# Shaping a two-helix minibinder against a MazG domain

A glycine sits in the middle of one of this target's helices, leaving a shallow spot where a side chain would normally project. Around it lie glutamates, threonines and leucines, and a loop flanks each end of the site. The target is the putative catalytic core domain of a MazG NTP pyrophosphohydrolase from the Terrabacteria group.

Target sequence: MDISELQRAVRRGIAKSKAPYRSGTEVVLAMTEELGEVATEVALLEKVGSKAAWQKEPDVKRLAEEMTHLLNNTFALANHFGIDLAEVYRAKIGDSG

The starting binder had 67 residues, folded into two helices joined by a loop.

Starting sequence: GPTREEQLRMQIDEALAEMKSAMAEIRAIRADRGLSPEEFRRKADRVLRAFGRAFKAFVRLVRELLN

Predicted structure:
Amino acid sequence: MDISELQRAVRRGIAKSKAPYRSGTEVVLAMTEELGEVATEVALLEKVGSKAAWQKEPDVKRLAEEMTHLLNNTFALANHFGIDLAEVYRAKIGDSG
Amino acid sequence: GPTREEQLRMQIDEALAEMKSAMAEIRAIRADRGLSPEEFRRKADRVLRAFGRAFKAFVRLVRELLN
């Protein structure tokens, strides 16, 4: 599955949502929360804080899930503004499709 | 008193707690479907700035810890 297919899948999922994003700003709010979740899981995995109070064991699977949520919201933002991420990536690495 | 490393780890905890507070506010903003567009923008601006400050502190402190 390539980036174009993922971006289209996210567009279809949003079209079915009963609580659609009100704006690109709301997508950024969701991305901000997901980034916070990623940071929390990495801090647990790498034990950078003094985290007896977190009451969770480190879990790479939770990190992977939060990274997926962040990526999906990146696609949602691209869809909201009509950005074709596959096209942008191809231009960035010099392989315009 | 606490060592420099212990102080950094405690400050990282504080930055993460501030990030979590901002994350909870984000969830509350998103759950409130009755906000006017102006109220939404004002609350979104405030919480994004609060998260940004906490996240920058977290990054700086982790860099210091790893040095």
């Amino acid at each position: 599955m390539d980036i174009s297919e993922l971006q289209r899948a996210v567009r279809r999922g949003i079209a079915k949502s009963k609580a659609p994003y009100r704006s690109g700003t709301e997508v950024v709010l969701a991305m901000t929360e997901e980034l916070g979740e990623v940071a929390t899981e990495v801090a647990l995995l790498e034990k950078v804080g003094s985290k007896a109070a977190w009451q969770k064991e480190p879990d790479v699977k939770r990190l992977a899930e939060e990274m997926t949520h962040l990526l999906n919201n990146t696609f949602a933002l691209a869809n909201h503004f009509g950005i074709d991420l596959a096209e942008v990536y191809r231009a960035k690495i010099g392989d315009s499709g | 008193g606490p060592t420099r490393e212990e102080q950094l780890r405690m400050q990282i905890d504080e930055a993460l707690a501030e990030m979590k507070s901002a994350m909870a506010e984000i969830r509350a903003i998103r759950a409130d479907r009755g906000l006017s567009p102006e109220e939404f923008r004002r609350k979104a601006d405030r919480v994004l700035r609060a998260f940004g400050r906490a996240f920058k502190a977290f990054v700086r402190l982790v860099r210091e810890l790893l040095n």

All structures and binding outcomes here came from computer prediction, and none was measured in an experiment. Each round applied mutations to the reference, meaning the best design up to that point, and compared the result with it. Mutations always refer to the binder.

## The central helix and its flanking loops

Round 1 combined M23F+R27K+F40W. In the first binder helix, M23 lay over the target's glycine, G36, and its neighbours E33 and E37, while R27 formed a salt bridge with target E33. F40, in the second helix, rested against target R22, T25, E26 and L29.

The variant ranked far worse and could not be placed on the target with confidence. Larger rings may have crowded the interface, or the shorter lysine may have reached the glutamate less well, but the three effects could not be separated.

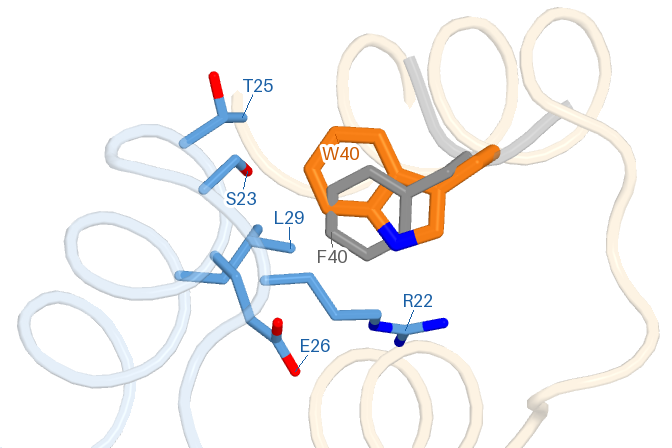
F40W is shown near target R22, T25, E26 and L29, with the old side chain gray, the new one orange and target residues blue. These views use one predicted model apiece and draw its polar contacts as dashes; a bond that most other predictions lack is treated as absent in the text.

Round 2 tried R9K+R30H+L65G. Binder R9 donated hydrogen bonds to the backbone of target K47 and V48, and L65 also touched that valine. At the opposite end, binder R30 paired with target E26 and made a backbone hydrogen bond to target R22.

This was a far poorer predicted binder, with no dependable binding pose. Lysine offers fewer hydrogen-bond donors than arginine, histidine is shorter and usually uncharged, and glycine tends to destabilize helices. Any of these could have contributed.

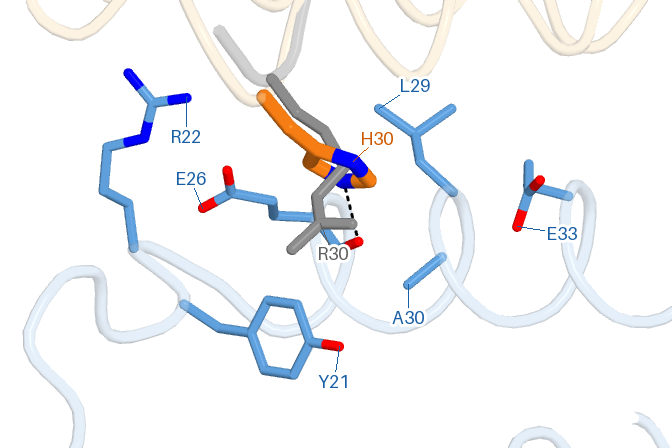
R30H is shown with target Y21, R22, E26, L29, A30 and E33.

M10H+I12M+I29Y followed in round 3. Binder M10 had no consistent contact with the target, I12 leaned on target V48, and I29 only grazed target R22 and L29.

It ranked worse, and its placement was uncertain. A flexible methionine might fit the valine less snugly than isoleucine did, but the contacts offered no firm explanation.

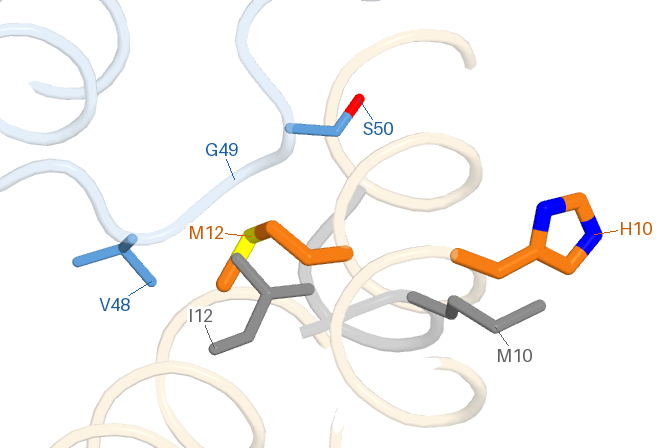
I12M and M10H are shown near target V48, G49 and S50.

In round 4, R9S+F40K+F51Q changed both ends and the middle of the interface. Binder R9 held the backbone of the target's K47–V48 loop, F40 covered the patch around target L29, and F51 lay against target T32 and G36.

Predicted binding was far weaker, and no reliable complex emerged. Serine probably lacked the reach of arginine, while two aromatic surfaces had been traded for polar ones. The starting design remained the reference.

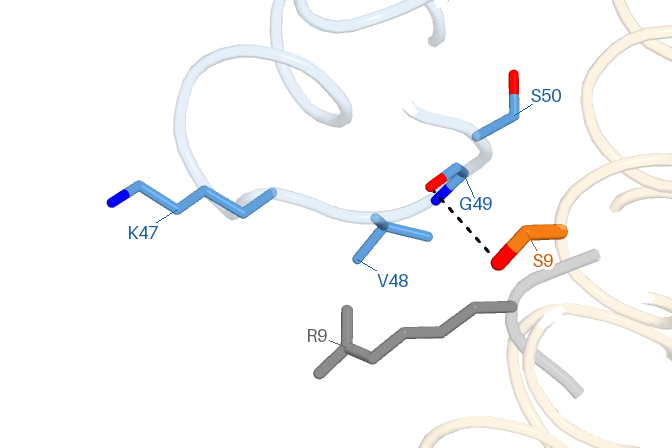
R9S is shown beside target K47, V48, G49 and S50.

Round 5 introduced M23Q+R33Q+F40L. Binder M23 spanned target E33, G36 and E37, and F40 touched target R22, T25, E26 and L29. R33, in the binder's loop, had a salt bridge to target E26 and a hydrogen bond to the backbone of target P20, but it also sat close to the positive charge of target R22.

The combination was a better predicted binder and became the reference. Q23 stayed against target G36 and added hydrogen bonds to E37 and the backbone of E33. Binder Q33 merely brushed target R22, and L40 kept only its contact with that arginine. Elsewhere, binder K20 and R30 gained salt bridges to target E37 and E33, respectively, while R9's side no longer rested on target V48. Better polar pairing and relief of charge repulsion were both plausible causes, though no single mutation could be credited.

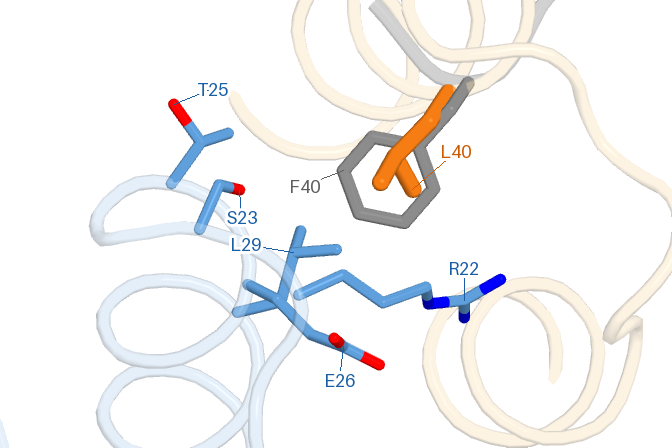
F40L is shown with target R22, S23, T25, E26 and L29.

Round 6 made T3S+R30M+D45N. Neither T3 nor D45 of the binder touched the target consistently. Binder R30 now lay against target E26, paired with E33 and kept its backbone hydrogen bond to R22.

This design ranked better and took over as the reference. M30 retained the backbone bond and settled against target Y21, E26, L29 and A30, while S3 and N45 still made no lasting contact. A flexible, nonpolar side chain may have suited this largely hydrophobic patch better than a charged one, although the other two mutations could have helped indirectly.

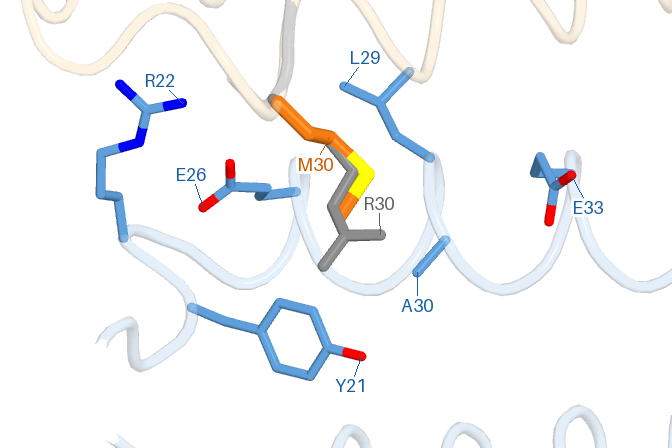
R30M is shown among target Y21, R22, E26, L29, A30 and E33.

Round 7 tested K20R+Q23R+M30Y. Binder K20 paired with target E37, Q23 hydrogen-bonded to target E33 and E37, and M30 occupied the patch by target Y21 and L29.

The variant was predicted to bind far more weakly and had no trustworthy pose. Arginine might seem a natural partner for glutamates, but it may have been too long for the space over target G36. The rigid tyrosine was another suspect.

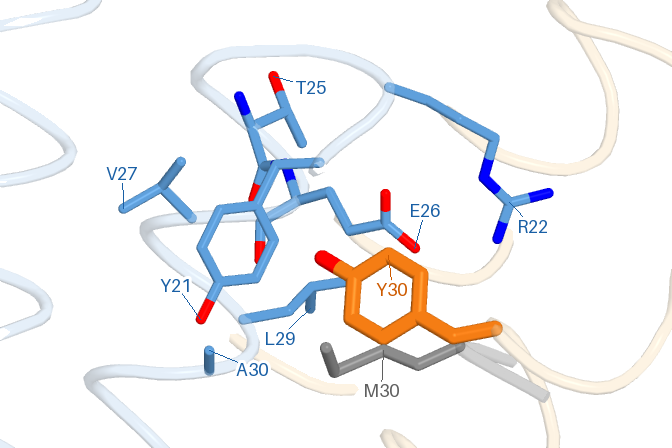
M30Y, with the variant laid onto the earlier design's pose, is shown near target Y21, R22, E26, L29 and A30.

## Individual side chains along the binding face

Round 8 changed one residue, with A44W. The small methyl group of binder A44 sat against target L29.

The design ranked far worse, and a confident placement was lost. An alanine that already touches its partner often marks a spot where two helices approach closely, so tryptophan probably had no room.

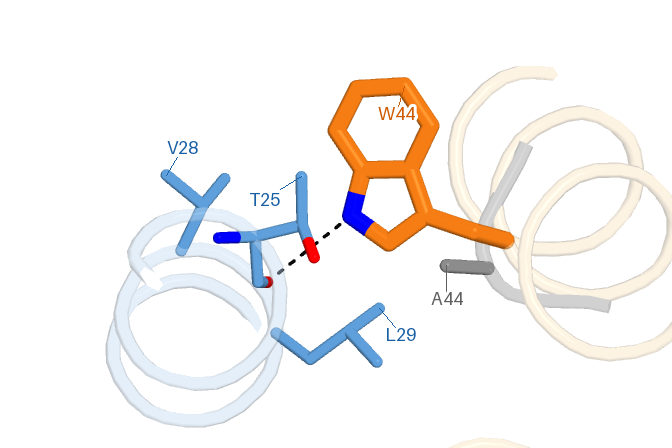
A44W is shown facing target T25, V28 and L29.

Round 9 examined D13L. Binder D13 touched target G49, S50 and A53, and hydrogen-bonded to both the side chain and the backbone of S50.

The result was a far poorer predicted binder. L13 touched the same residues and reached target W54 as well, but the hydrogen bonds were gone. Binder R9, L40 and F58 also lost contacts with target S50, R22 and A43, respectively. The aspartate seemed to fix the binder against this loop in a way that added hydrophobic contact could not replace.

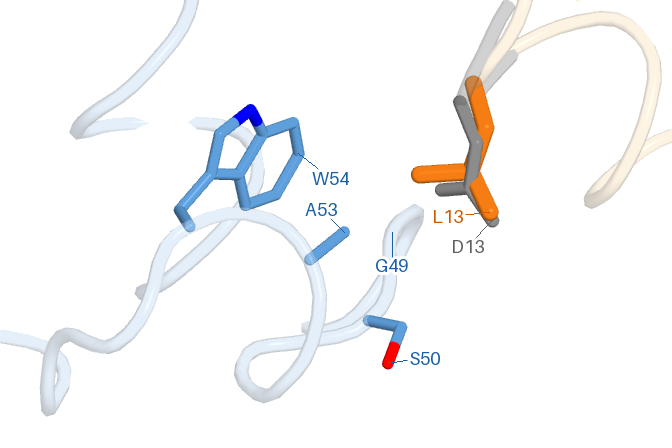
D13L is shown beside target G49, S50, A53 and W54.

Q23F was the sole mutation in round 10. Binder Q23 lay over target G36, with hydrogen bonds to E37 and the backbone of E33.

This ranked far worse, leaving the binding pose uncertain. Phenylalanine could not make those bonds, but neither could the original methionine, which had given a well-defined interface. The bulk and rigidity of the ring were therefore a likely part of the problem, and may also have hurt in round 1.

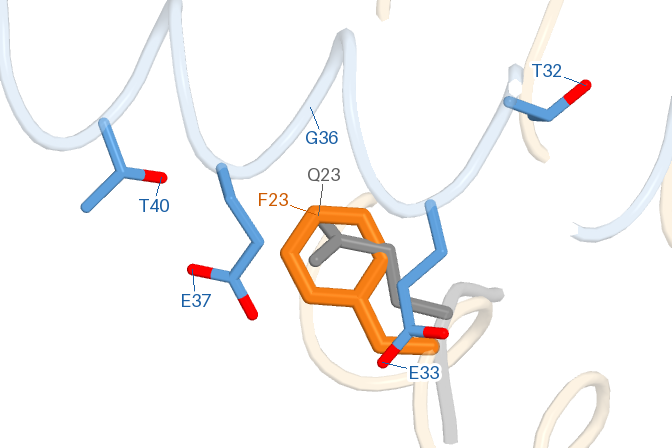
Q23F is shown with target T32, E33, G36, E37 and T40.

Round 11 took F51Q on its own. The ring of binder F51 rested on target T32 and G36.

Predicted binding became far weaker. Q51 reached only T32, binder Q23 lost its hydrogen bonds to target E33 and E37, and M30 came away from target L29. The flat ring probably filled the hollow at the glycine and steadied the neighbouring contacts. The same target residue thus appeared to favor a ring from binder position 51 and a slimmer side chain from position 23.

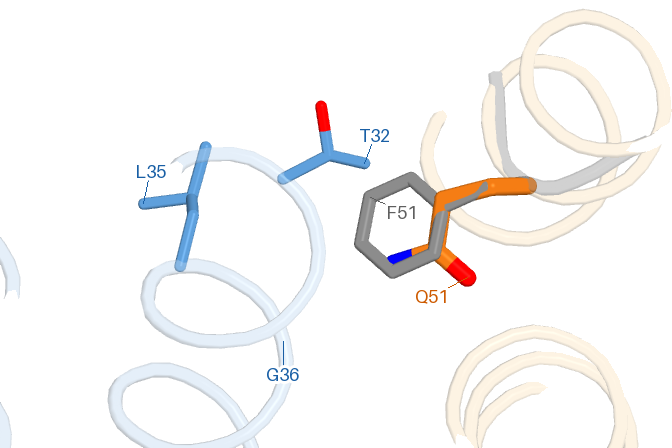
F51Q is shown against target T32, L35 and G36.

Round 12 turned to L66K, near the binder's C-terminus. L66 had no persistent contact with the target.

The variant ranked better and became the new reference. K66 formed a salt bridge with target E46. The gain most likely came from putting a complementary charge at the rim of the interface, where a long side chain could reach its partner without crowding the core.

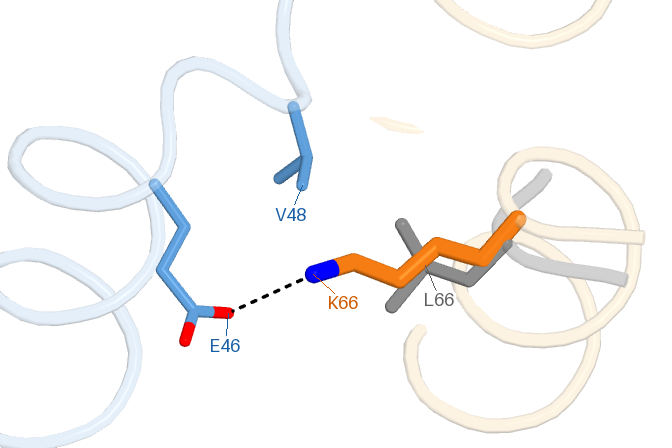
L66K is shown near target E46 and V48.

## The L29 patch and the edges of the site

Round 13 brought together I26L+I29Q+A44L. Binder I26 lay against target L29, T32 and E33, I29 made a backbone hydrogen bond to target R22, and A44 touched target L29.

It was a far poorer predicted binder, without a credible pose. Enlarging position 44 may have caused crowding, as suspected for tryptophan in round 8, but the altered branching at position 26 or the polar residue at 29 could also have mattered.

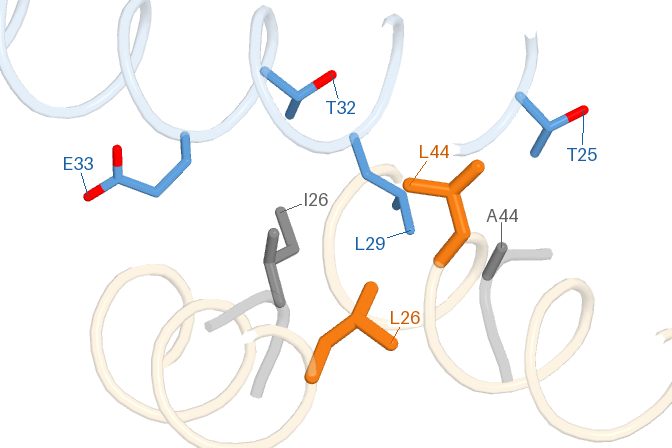
A44L and I26L, with the variant laid onto the earlier design's pose, are shown near target T25, L29, T32 and E33.

Round 14 applied R9P+M30F+A44L. Binder R9 hydrogen-bonded to the backbone of target K47, V48 and G49, M30 sat among target Y21, E26, L29 and A30, and A44 faced the same leucine.

The design ranked far worse, and its position on the target was unresolved. Proline could not supply the arginine's hydrogen bonds and may have distorted the helix. The other two mutations both added bulk around target L29, so the blame could not be assigned.

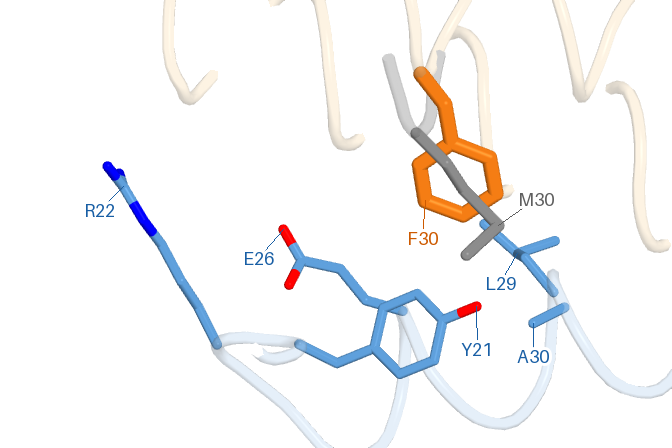
M30F is shown among target Y21, R22, E26, L29 and A30.

In round 15, the mutations were R27I+F51M+K66F. Binder R27 and K66 formed salt bridges with target E33 and E46, respectively, and F51 covered target T32 and G36.

This variant was predicted to bind far more weakly. I27 still touched target E33 and F66 found target V48, but both salt bridges had disappeared. M51, like the earlier glutamine, reached only target T32. Binder Q23 gained a hydrogen bond to target E33, while L40 lost touch with target R22. Nonpolar contacts apparently did not make up for the combined loss of the charge pairs and the ring over the glycine.

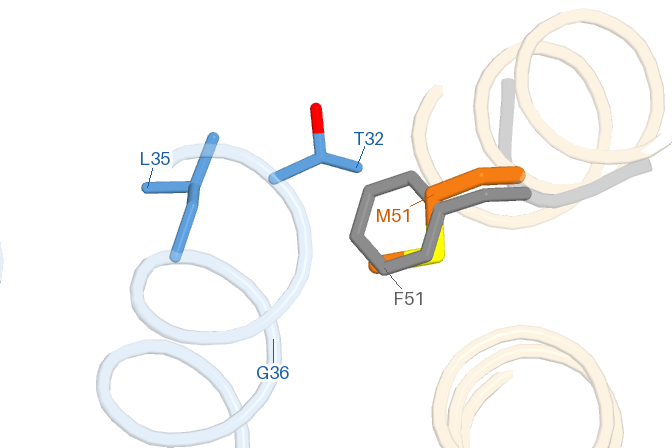
F51M is shown with target T32, L35 and G36.

Round 16 placed D32Y in the binder's loop, where D32 made a backbone hydrogen bond to target R22.

It ranked worse. Y32 only skimmed that arginine, which also lost its backbone hydrogen bonds with binder I29 and M30 and its contact with L40. Binder F51 picked up a contact with target L35. Aspartate may have supported the shape of the turn, or attracted the arginine, keeping the surrounding backbone in position to bond with it.

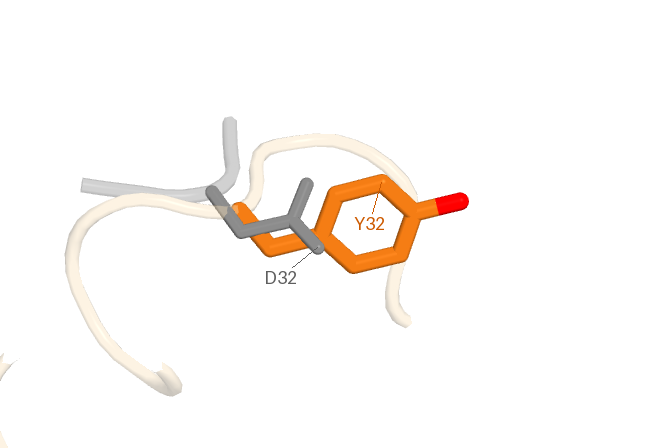
D32Y is shown in close-up, with no target residue near enough to be drawn.

Round 17 tried K20L. Binder K20 formed a salt bridge with target E37 and lay against T40.

The variant ranked about the same, so the reference was kept. L20 gave up those contacts and touched target W54 instead. Either the hydrophobic contact offset the loss, or this salt bridge had contributed little.

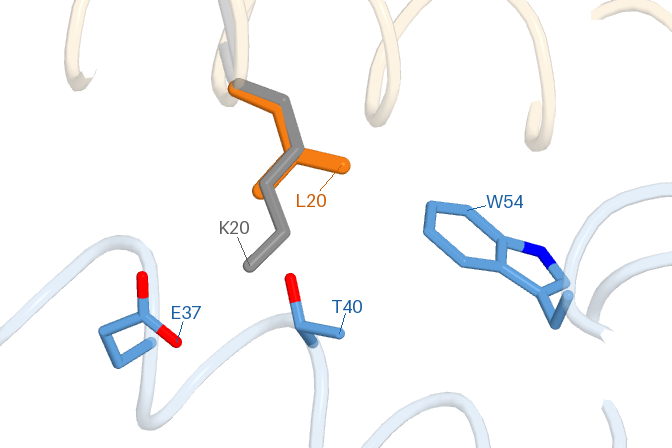
K20L is shown near target E37, T40 and W54.

## The complete interface

The best design was the one from round 12, carrying T3S+M23Q+R30M+R33Q+F40L+D45N+L66K. It ranked far better than the starting design, and its interface was predicted with confidence.

Final sequence: GPSREEQLRMQIDEALAEMKSAQAEIRAIMADQGLSPEELRRKANRVLRAFGRAFKAFVRLVRELKN

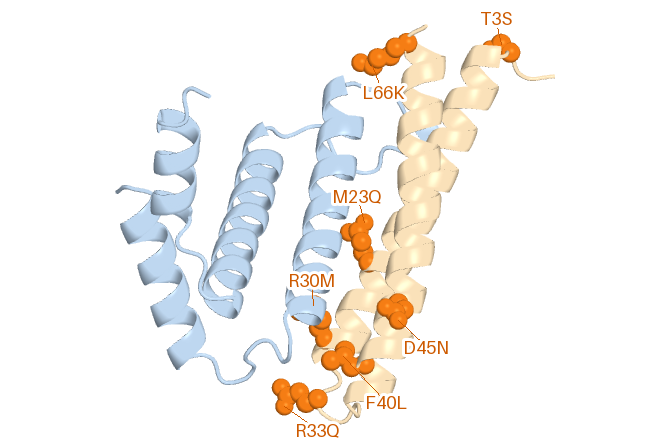
The whole final complex is shown with the target pale blue, the binder pale orange and the side chains that differ from the start as orange spheres.

The predictions favored a close fit along the target's central helix, held by polar contacts on either side. Single mutations gave the clearest evidence. Target G36 preferred an aromatic ring at binder position 51 and a slim side chain at 23, where glutamine could also form hydrogen bonds. Target L29 favored a small residue at binder position 44. Aspartates suited binder positions 13 and 32, facing target S50 and R22, and lysine at 66 complemented target E46. Binder position 20 accepted either lysine or leucine.

Evidence from combined mutations was less certain, but was consistent with arginines at binder positions 9 and 27, a flexible methionine at 30 and a neutral residue at 33. Binder I12, V62 and L65 surrounded target V48, while I26, L48, F55 and F58 lined the central helix, though none was tested alone.

The predictions argued against bulk at binder positions 23 and 44, removal of the ring at 51, and possibly rings at 30. They also disfavored trading the aspartates at the two target loops for larger, more hydrophobic side chains, even when the replacement made a new contact.